A tryptophan near the very end of the chain is the most distinctive residue of this site on SctB, a component of bacterial type III secretion. It lies beside a largely helical surface that mixes acidic side chains with leucines. The binder is a nanobody, and residues are numbered sequentially along each chain. Every complex described here is a computed model, so every binding outcome is a prediction and not a measurement.

Target sequence: MQTLLNHLASRLGQKPFVSDRQGHYHLHIDNYNLFFRQQGTELVLSSPLSWRHNPKDPSGAELLKTLLQQVTRWGRHAPHALTLDESENLILEARLNLDSLDVQILEQMLTLHVDLLEQVMALLSETQSAPQWKQAIWQP

Starting nanobody: QLQLVESGGGLVQAGGSLRLSCTASGSTDRSGWFRQGPGKEREFVAYIFTNFGNTYYADSVKGRFTISRDNAKNTLYLQMNSLKSEDTAVYYCAAKVPLRSTEPVWGKGTRVTVSS

Predicted complex (target, then binder):
Amino acid sequence: MQTLLNHLASRLGQKPFVSDRQGHYHLHIDNYNLFFRQQGTELVLSSPLSWRHNPKDPSGAELLKTLLQQVTRWGRHAPHALTLDESENLILEARLNLDSLDVQILEQMLTLHVDLLEQVMALLSETQSAPQWKQAIWQP
Amino acid sequence: QLQLVESGGGLVQAGGSLRLSCTASGSTDRSGWFRQGPGKEREFVAYIFTNFGNTYYADSVKGRFTISRDNAKNTLYLQMNSLKSEDTAVYYCAAKVPLRSTEPVWGKGTRVTVSS
């Protein structure tokens, strides 16, 4: 994994990745945090979203249903999934086989990851009055 | 440097249609259309995600405008139907370069005038 991330850092024109105390690597693109970890033969790419499931809010259940339907539409074309962590925070995650992963494929998967984050954030904002998704991403 | 070139603007009567095009000189990911009417701030019109053809529209244009993309031609489209006088504006294409934390690249704009 380290050799792959070294190639990525070079192509992005940044310093080499350094892991944190948990062995995770960090990438920041726009307003999104992307985290890499190795799990067996897989690279796990994950991003926590700033949305937490509230079981007392019935609109949250409809939103989760919509998000799950959206993930189903990705499933033939993307390795990404939406999950809830132990604290019910929403996470976008992909598992990539390190044996078949080169830097060009990784860049393609990262570009897709950011696009999917924006699709999820757009859906999350439609249930609220604030146009935060449009303003935060596209402010001149 | 990525460049975006809009075309297809012009004068049209209310109820008419126009199709705007935006051709990119290189790879883009997230992209959309914005507009600035006389004396107004630039506002969001339509957005297309890079993958899966998902789209998002401002409420003022839903059902009348359709955004689409031809990735083989690096071209973004805006089909505008049932045009109203309040649609009069300079229309801008904007896009991001993949995997860069930079400002969006903006086109020069194309003027749409809707006459009553």

At the start, that tryptophan, target W138, is surrounded by binder R30, F34, Y47, A94, K96 and P104. Each mutant is made from the best design so far, called the template, and is compared with it.

## Tryptophan at 96

Binder K96, at the base of CDR3, forms a salt bridge with target D30 and rests against target W138. What does K96→W do?

The mutant is predicted to bind far more weakly, and it cannot be placed reliably on the target. Losing the positive charge and adding a bulky ring may both contribute.

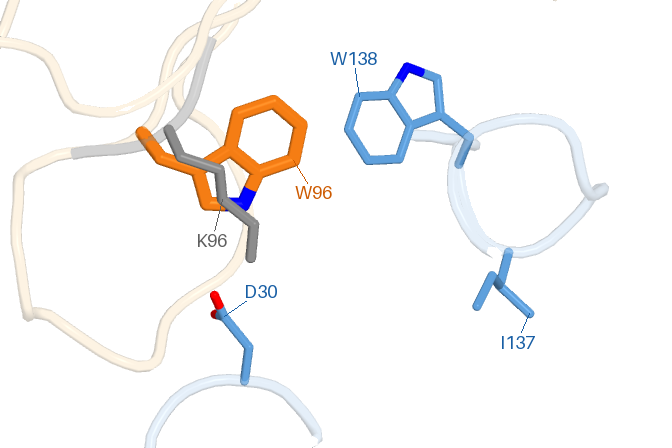
Binder K96→W near target D30, I137 and W138, with the old side chain gray, the new one orange and target residues blue. Here and below, any dashes link polar atoms that lie close in one sampled model; only those that persist from model to model count as bonds in the text.

## Tyrosine at 100, valine at 104

In CDR3, R100 grazes target R11, L12 and D30, while P104 lies against target W138. How do R100→Y and P104→V fare together?

Predicted affinity is lower. The modelled pose is too uncertain to interpret, and neither replacement can be singled out as the cause.

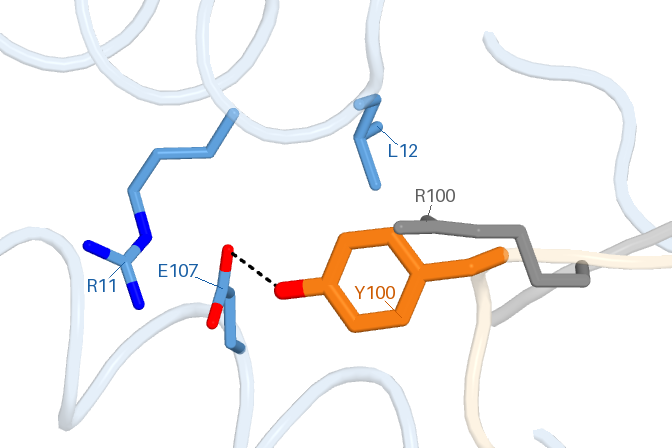
Binder R100→Y beside target R11, L12 and E107.

## Phenylalanine at 99

Binder L99 nestles among target L12, E107, L110 and T111. What follows from L99→F?

The modelled interaction gets much weaker, with no dependable pose. Both side chains are hydrophobic, so the likely problem is that a rigid ring fits this spot poorly.

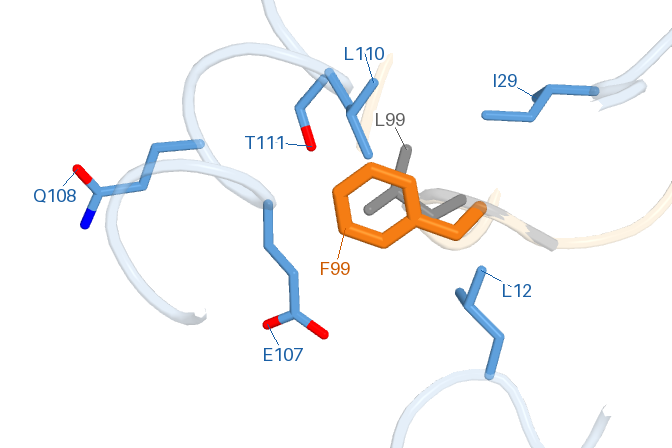
Binder L99→F among target L12, I29, E107, L110 and T111.

## Tyrosine at 49

In CDR2, F49 covers target D115, E118, Q119 and W133. What is the effect of adding a hydroxyl through F49→Y?

This mutant is predicted to bind worse. The ring keeps only target E118 and Q119, and backbone hydrogen bonds from binder T50 to target D115 and from binder N51 to target Q119 disappear. In this template, accommodating the hydroxyl seems to disturb the loop.

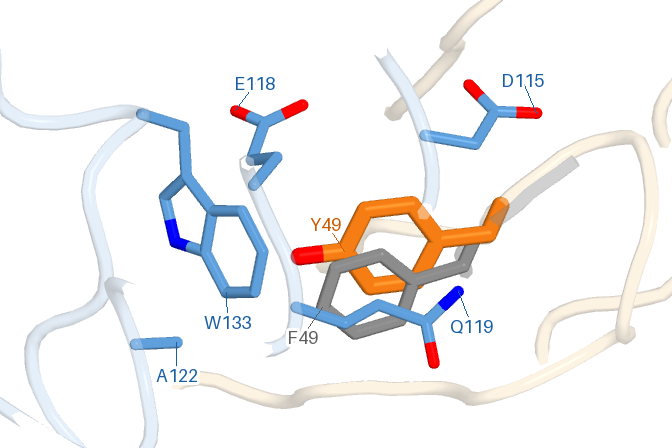
Binder F49→Y facing target D115, E118, Q119 and W133.

## Lysine at 30, threonine at 98

Binder R30, in CDR1, forms salt bridges with target D30 and E118 and touches target V114 and W138. Binder P98 only brushes target T111. What happens with R30→K and P98→T?

The pair is predicted to be helpful, and this mutant becomes the template. K30 keeps both salt bridges, T98 takes over the contact with target V114, and binder R100 pairs with target E107, though it also nears the like charge of target R11. A better-seated CDR3 may explain the gain, but this comparison cannot divide the credit.

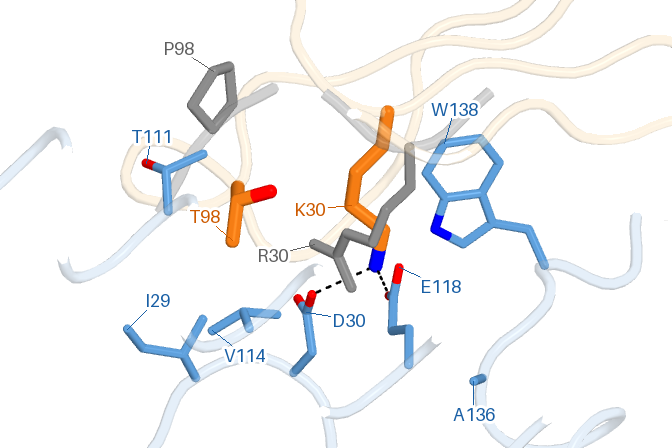
Binder R30→K and P98→T with target D30, T111, V114, E118 and W138.

## Histidine at 50

Binder T50 touches target D115 and hydrogen-bonds to it through the backbone. How does T50→H compare?

It is predicted to bind more tightly, so H50 is carried forward. Histidine makes the same contacts as threonine, which leaves the gain unexplained.

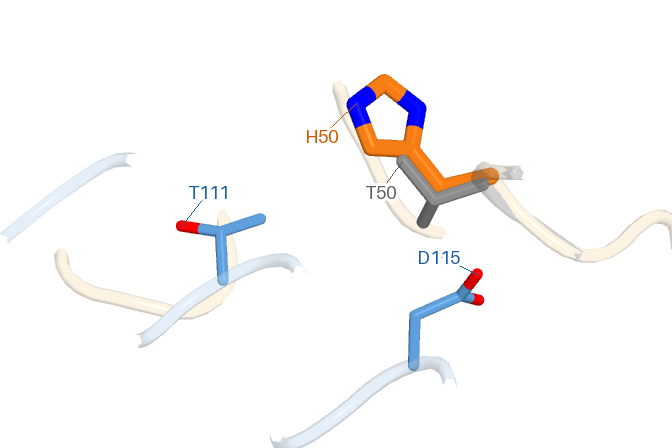
Binder T50→H next to target T111 and D115.

## Tryptophan at 99

Binder L99 now sits against target L12, E107 and L110. What comes of L99→W?

Predicted affinity is far lower, and no reliable pose emerges. Together with the phenylalanine result, this suggests a recess that accepts leucine but lacks room for an aromatic ring.

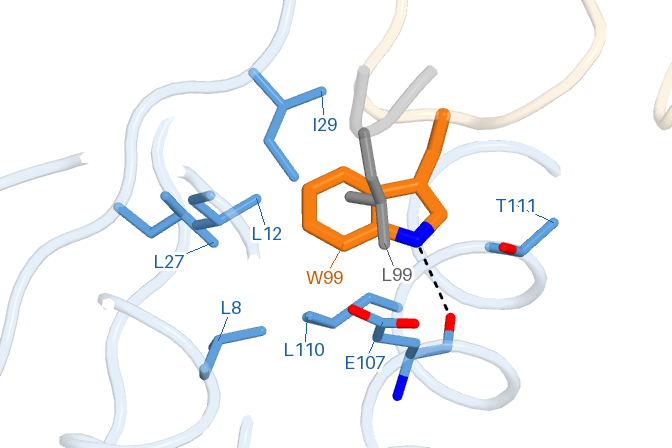
Binder L99→W among target L12, I29, E107 and L110.

## Proline at 49

In the current template, binder F49 contacts target E118, Q119 and W133. What does F49→P change?

The replacement is predicted to be very harmful. Proline holds no lasting contact with the target, binder H50 and N51 lose their backbone hydrogen bonds to target D115, and binder Y47 loses its bond to target E118. Beyond removing the aromatic surface, proline probably distorts the CDR2 backbone.

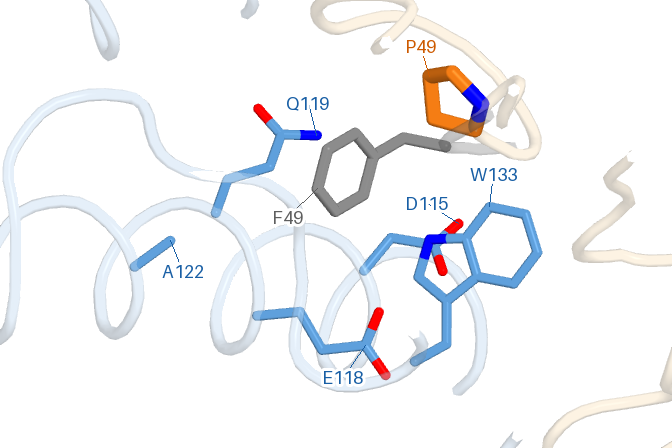
Binder F49→P opposite target D115, E118, Q119 and W133.

## Proline at 94

Just before CDR3, binder A94 touches target W138. How does A94→P turn out?

It is predicted to be harmless but no better, and the template stays. Proline still touches target W138, which may be all this position needs, although a few contacts elsewhere drop out.

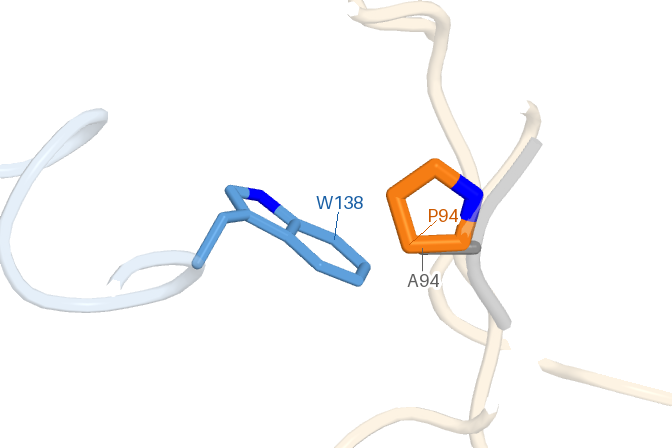
Binder A94→P beside target W138.

## Leucine at 96

Binder K96 still pairs with target D30 and leans on target W138. What is expected of K96→L?

The modelled interaction gets far weaker. The binder shifts, and leucine meets target W133 in place of the old partners. Since both leucine and tryptophan fare badly here, the lost charge is a likelier cause than bulk alone.

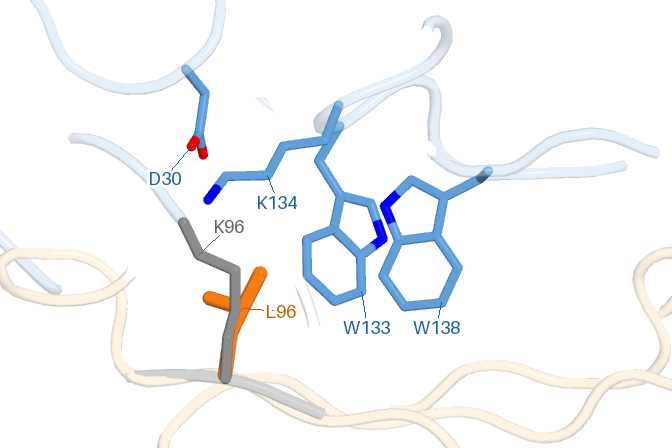
Binder K96→L with target D30, W133, K134 and W138.

## Tyrosine at 29, methionine at 101

Binder D29 rests on target T111, and binder S101 scarcely reaches target D30. What do D29→Y and S101→M do together?

The mutant is predicted to bind much worse. Y29 still touches target T111, while M101 finds no stable partner. Binder H50 and N51 lose backbone hydrogen bonds to target D115 and Q119, respectively, so the harm may be indirect, and either replacement could be responsible.

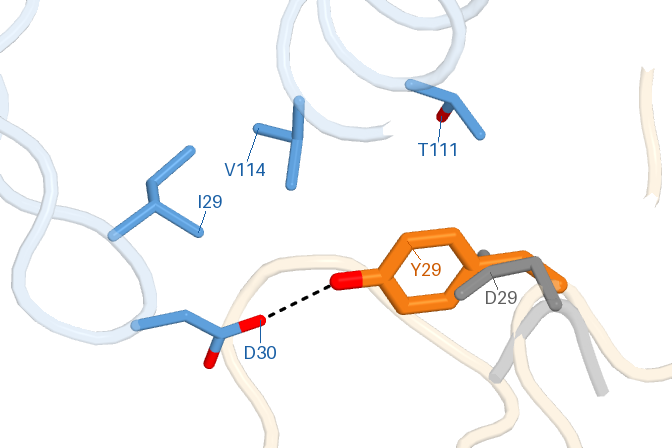
Binder D29→Y near target I29, D30, T111 and V114.

## Tyrosine at 49 in the current template

Binder F49 lies against target E118, Q119 and W133 in a template that carries K30, H50 and T98. What does F49→Y do here?

Predicted affinity is higher, and Y49 joins the template. The pose shifts: tyrosine hydrogen-bonds to target E118 and contacts target D115 and Q119, while binder K30 trades its salt bridge with target D30 for one with target D115. The same replacement is predicted to be harmful in the starting design, so the intervening changes presumably permit a pose that gives the hydroxyl a partner.

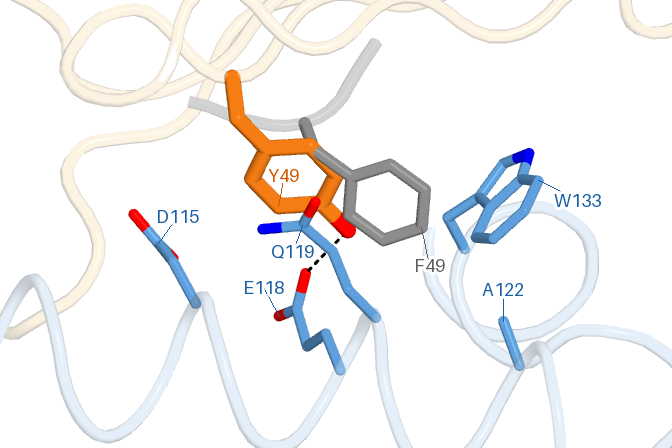
Binder F49→Y alongside target D115, E118, Q119 and W133.

## Isoleucine at 98

Binder T98 now touches target T111, V114 and D115 and hydrogen-bonds to that aspartate. How does T98→I fare?

This mutant is predicted to bind far more weakly. Isoleucine keeps target T111 and V114 but loses D115, the pose moves, and binder K30 also loses its bridge to target D115. Both side chains are beta-branched, which points to threonine's hydroxyl or smaller size as the useful feature.

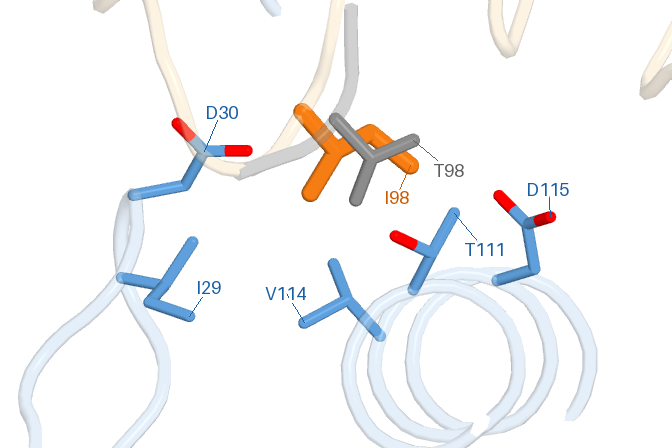
Binder T98→I against target T111, V114 and D115.

## Histidine at 51

Binder N51, in CDR2, contacts target L112. What results from N51→H?

Predicted affinity is about the same, and the template keeps N51. Histidine also rests on target L112, suggesting that either side chain can supply this simple contact.

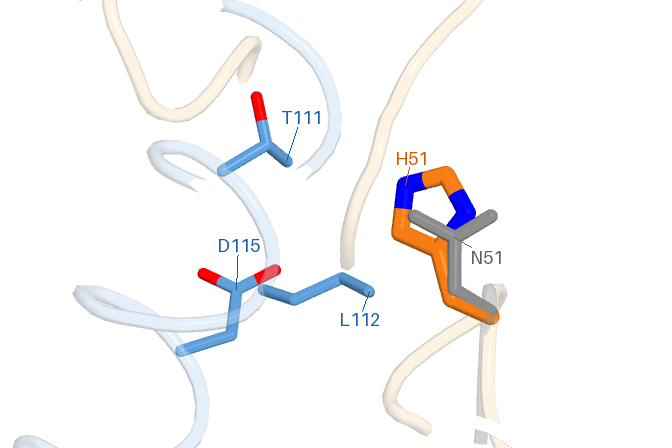
Binder N51→H near target T111, L112 and D115.

## Arginine at 30

Binder K30 forms salt bridges with target D115 and E118 and lies along the latter. What does restoring arginine through K30→R do?

The modelled interaction gets weaker. Both bridges survive, but the close packing against target E118 is lost, and binder D29 moves near the like charge of target D115. The slimmer lysine appears to fit these acids better.

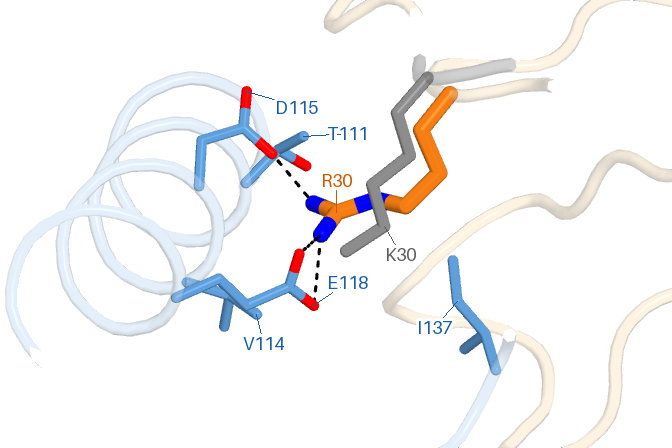
Binder K30→R facing target V114, D115 and E118.

## Tryptophan at 98

Binder T98 sits against target T111 and V114 and bonds to target D115. What happens with T98→W?

The replacement is predicted to be very harmful. Tryptophan makes no consistent contact, and neighboring binder L99 loses touch with target T111. As with isoleucine, a larger side chain without the hydroxyl seems ill suited to this spot.

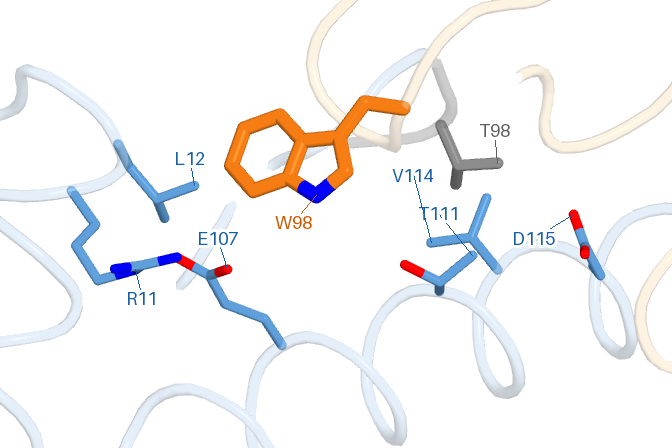
Binder T98→W with target E107, T111, V114 and D115.

## Asparagine at 30

Binder K30 pairs with target D115 and E118. How does K30→N compare?

Predicted affinity is much lower, and the binder's placement becomes uncertain. A short, neutral amide cannot form salt bridges, which probably explains why it costs more than arginine does.

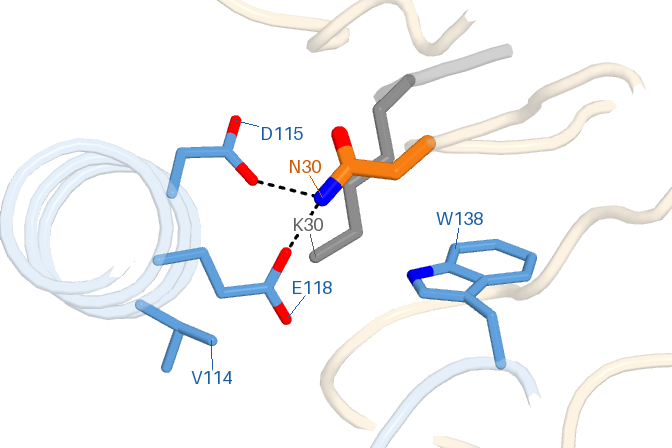
Binder K30→N near target V114, D115, E118 and W138.

## Asparagine at 49

Binder Y49 covers target D115, E118 and Q119 and hydrogen-bonds to the glutamate. What follows from Y49→N?

The mutant is predicted to bind worse. In a shifted pose, asparagine touches and hydrogen-bonds to target D115 alone, and binder Y56 lets go of target Q119. A small polar group apparently cannot replace the ring's reach and surface.

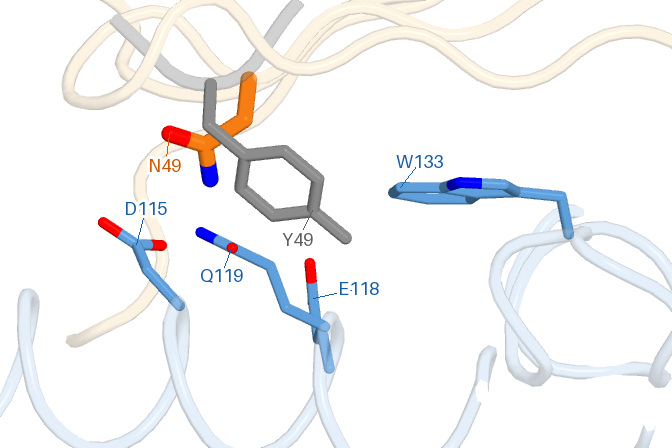
Binder Y49→N opposite target D115, E118, Q119 and W133.

## What the predictions favor

The best design carries R30→K, F49→Y, T50→H and P98→T. It is predicted to bind far more tightly than the start, and its interface is modelled with confidence.

Final nanobody: QLQLVESGGGLVQAGGSLRLSCTASGSTDKSGWFRQGPGKEREFVAYIYHNFGNTYYADSVKGRFTISRDNAKNTLYLQMNSLKSEDTAVYYCAAKVTLRSTEPVWGKGTRVTVSS

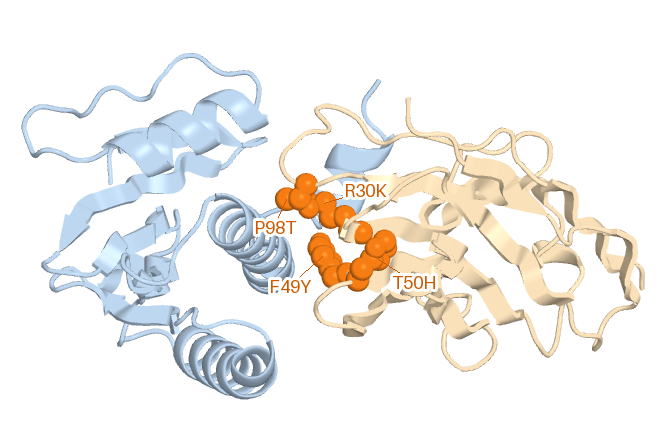
The whole final complex, with the target pale blue, the binder pale orange and the side chains that differ from the start as orange spheres.

The predictions favor a binder that meets the target's acids with positive charges and well-placed hydroxyls. Lysine at binder position 30 bridges target D115 and E118, and lysine at 96 pairs with target D30. A small threonine at 98 bonds to target D115. Position 49 calls for an aromatic ring, with tyrosine preferred only in the template carrying K30, H50 and T98, so a rejected replacement can merit another test once its surroundings change. Histidine is favored at 50 for reasons the contacts do not reveal.

Hydrophobic contacts flank these polar ones. Binder L99 fits beside target L12, I29 and L110. Binder F52 lies against target W74, H77, L112 and L116, while binder F34, F44 and Y47 meet the target stretch from W133 to W138, although no mutant tests these aromatic positions.

The models tolerate histidine at binder position 51 and proline at 94. They argue against removing the charge at 30 or 96, putting an aromatic ring at 99, placing a larger hydrophobic side chain at 98, or giving up the aromatic ring at 49.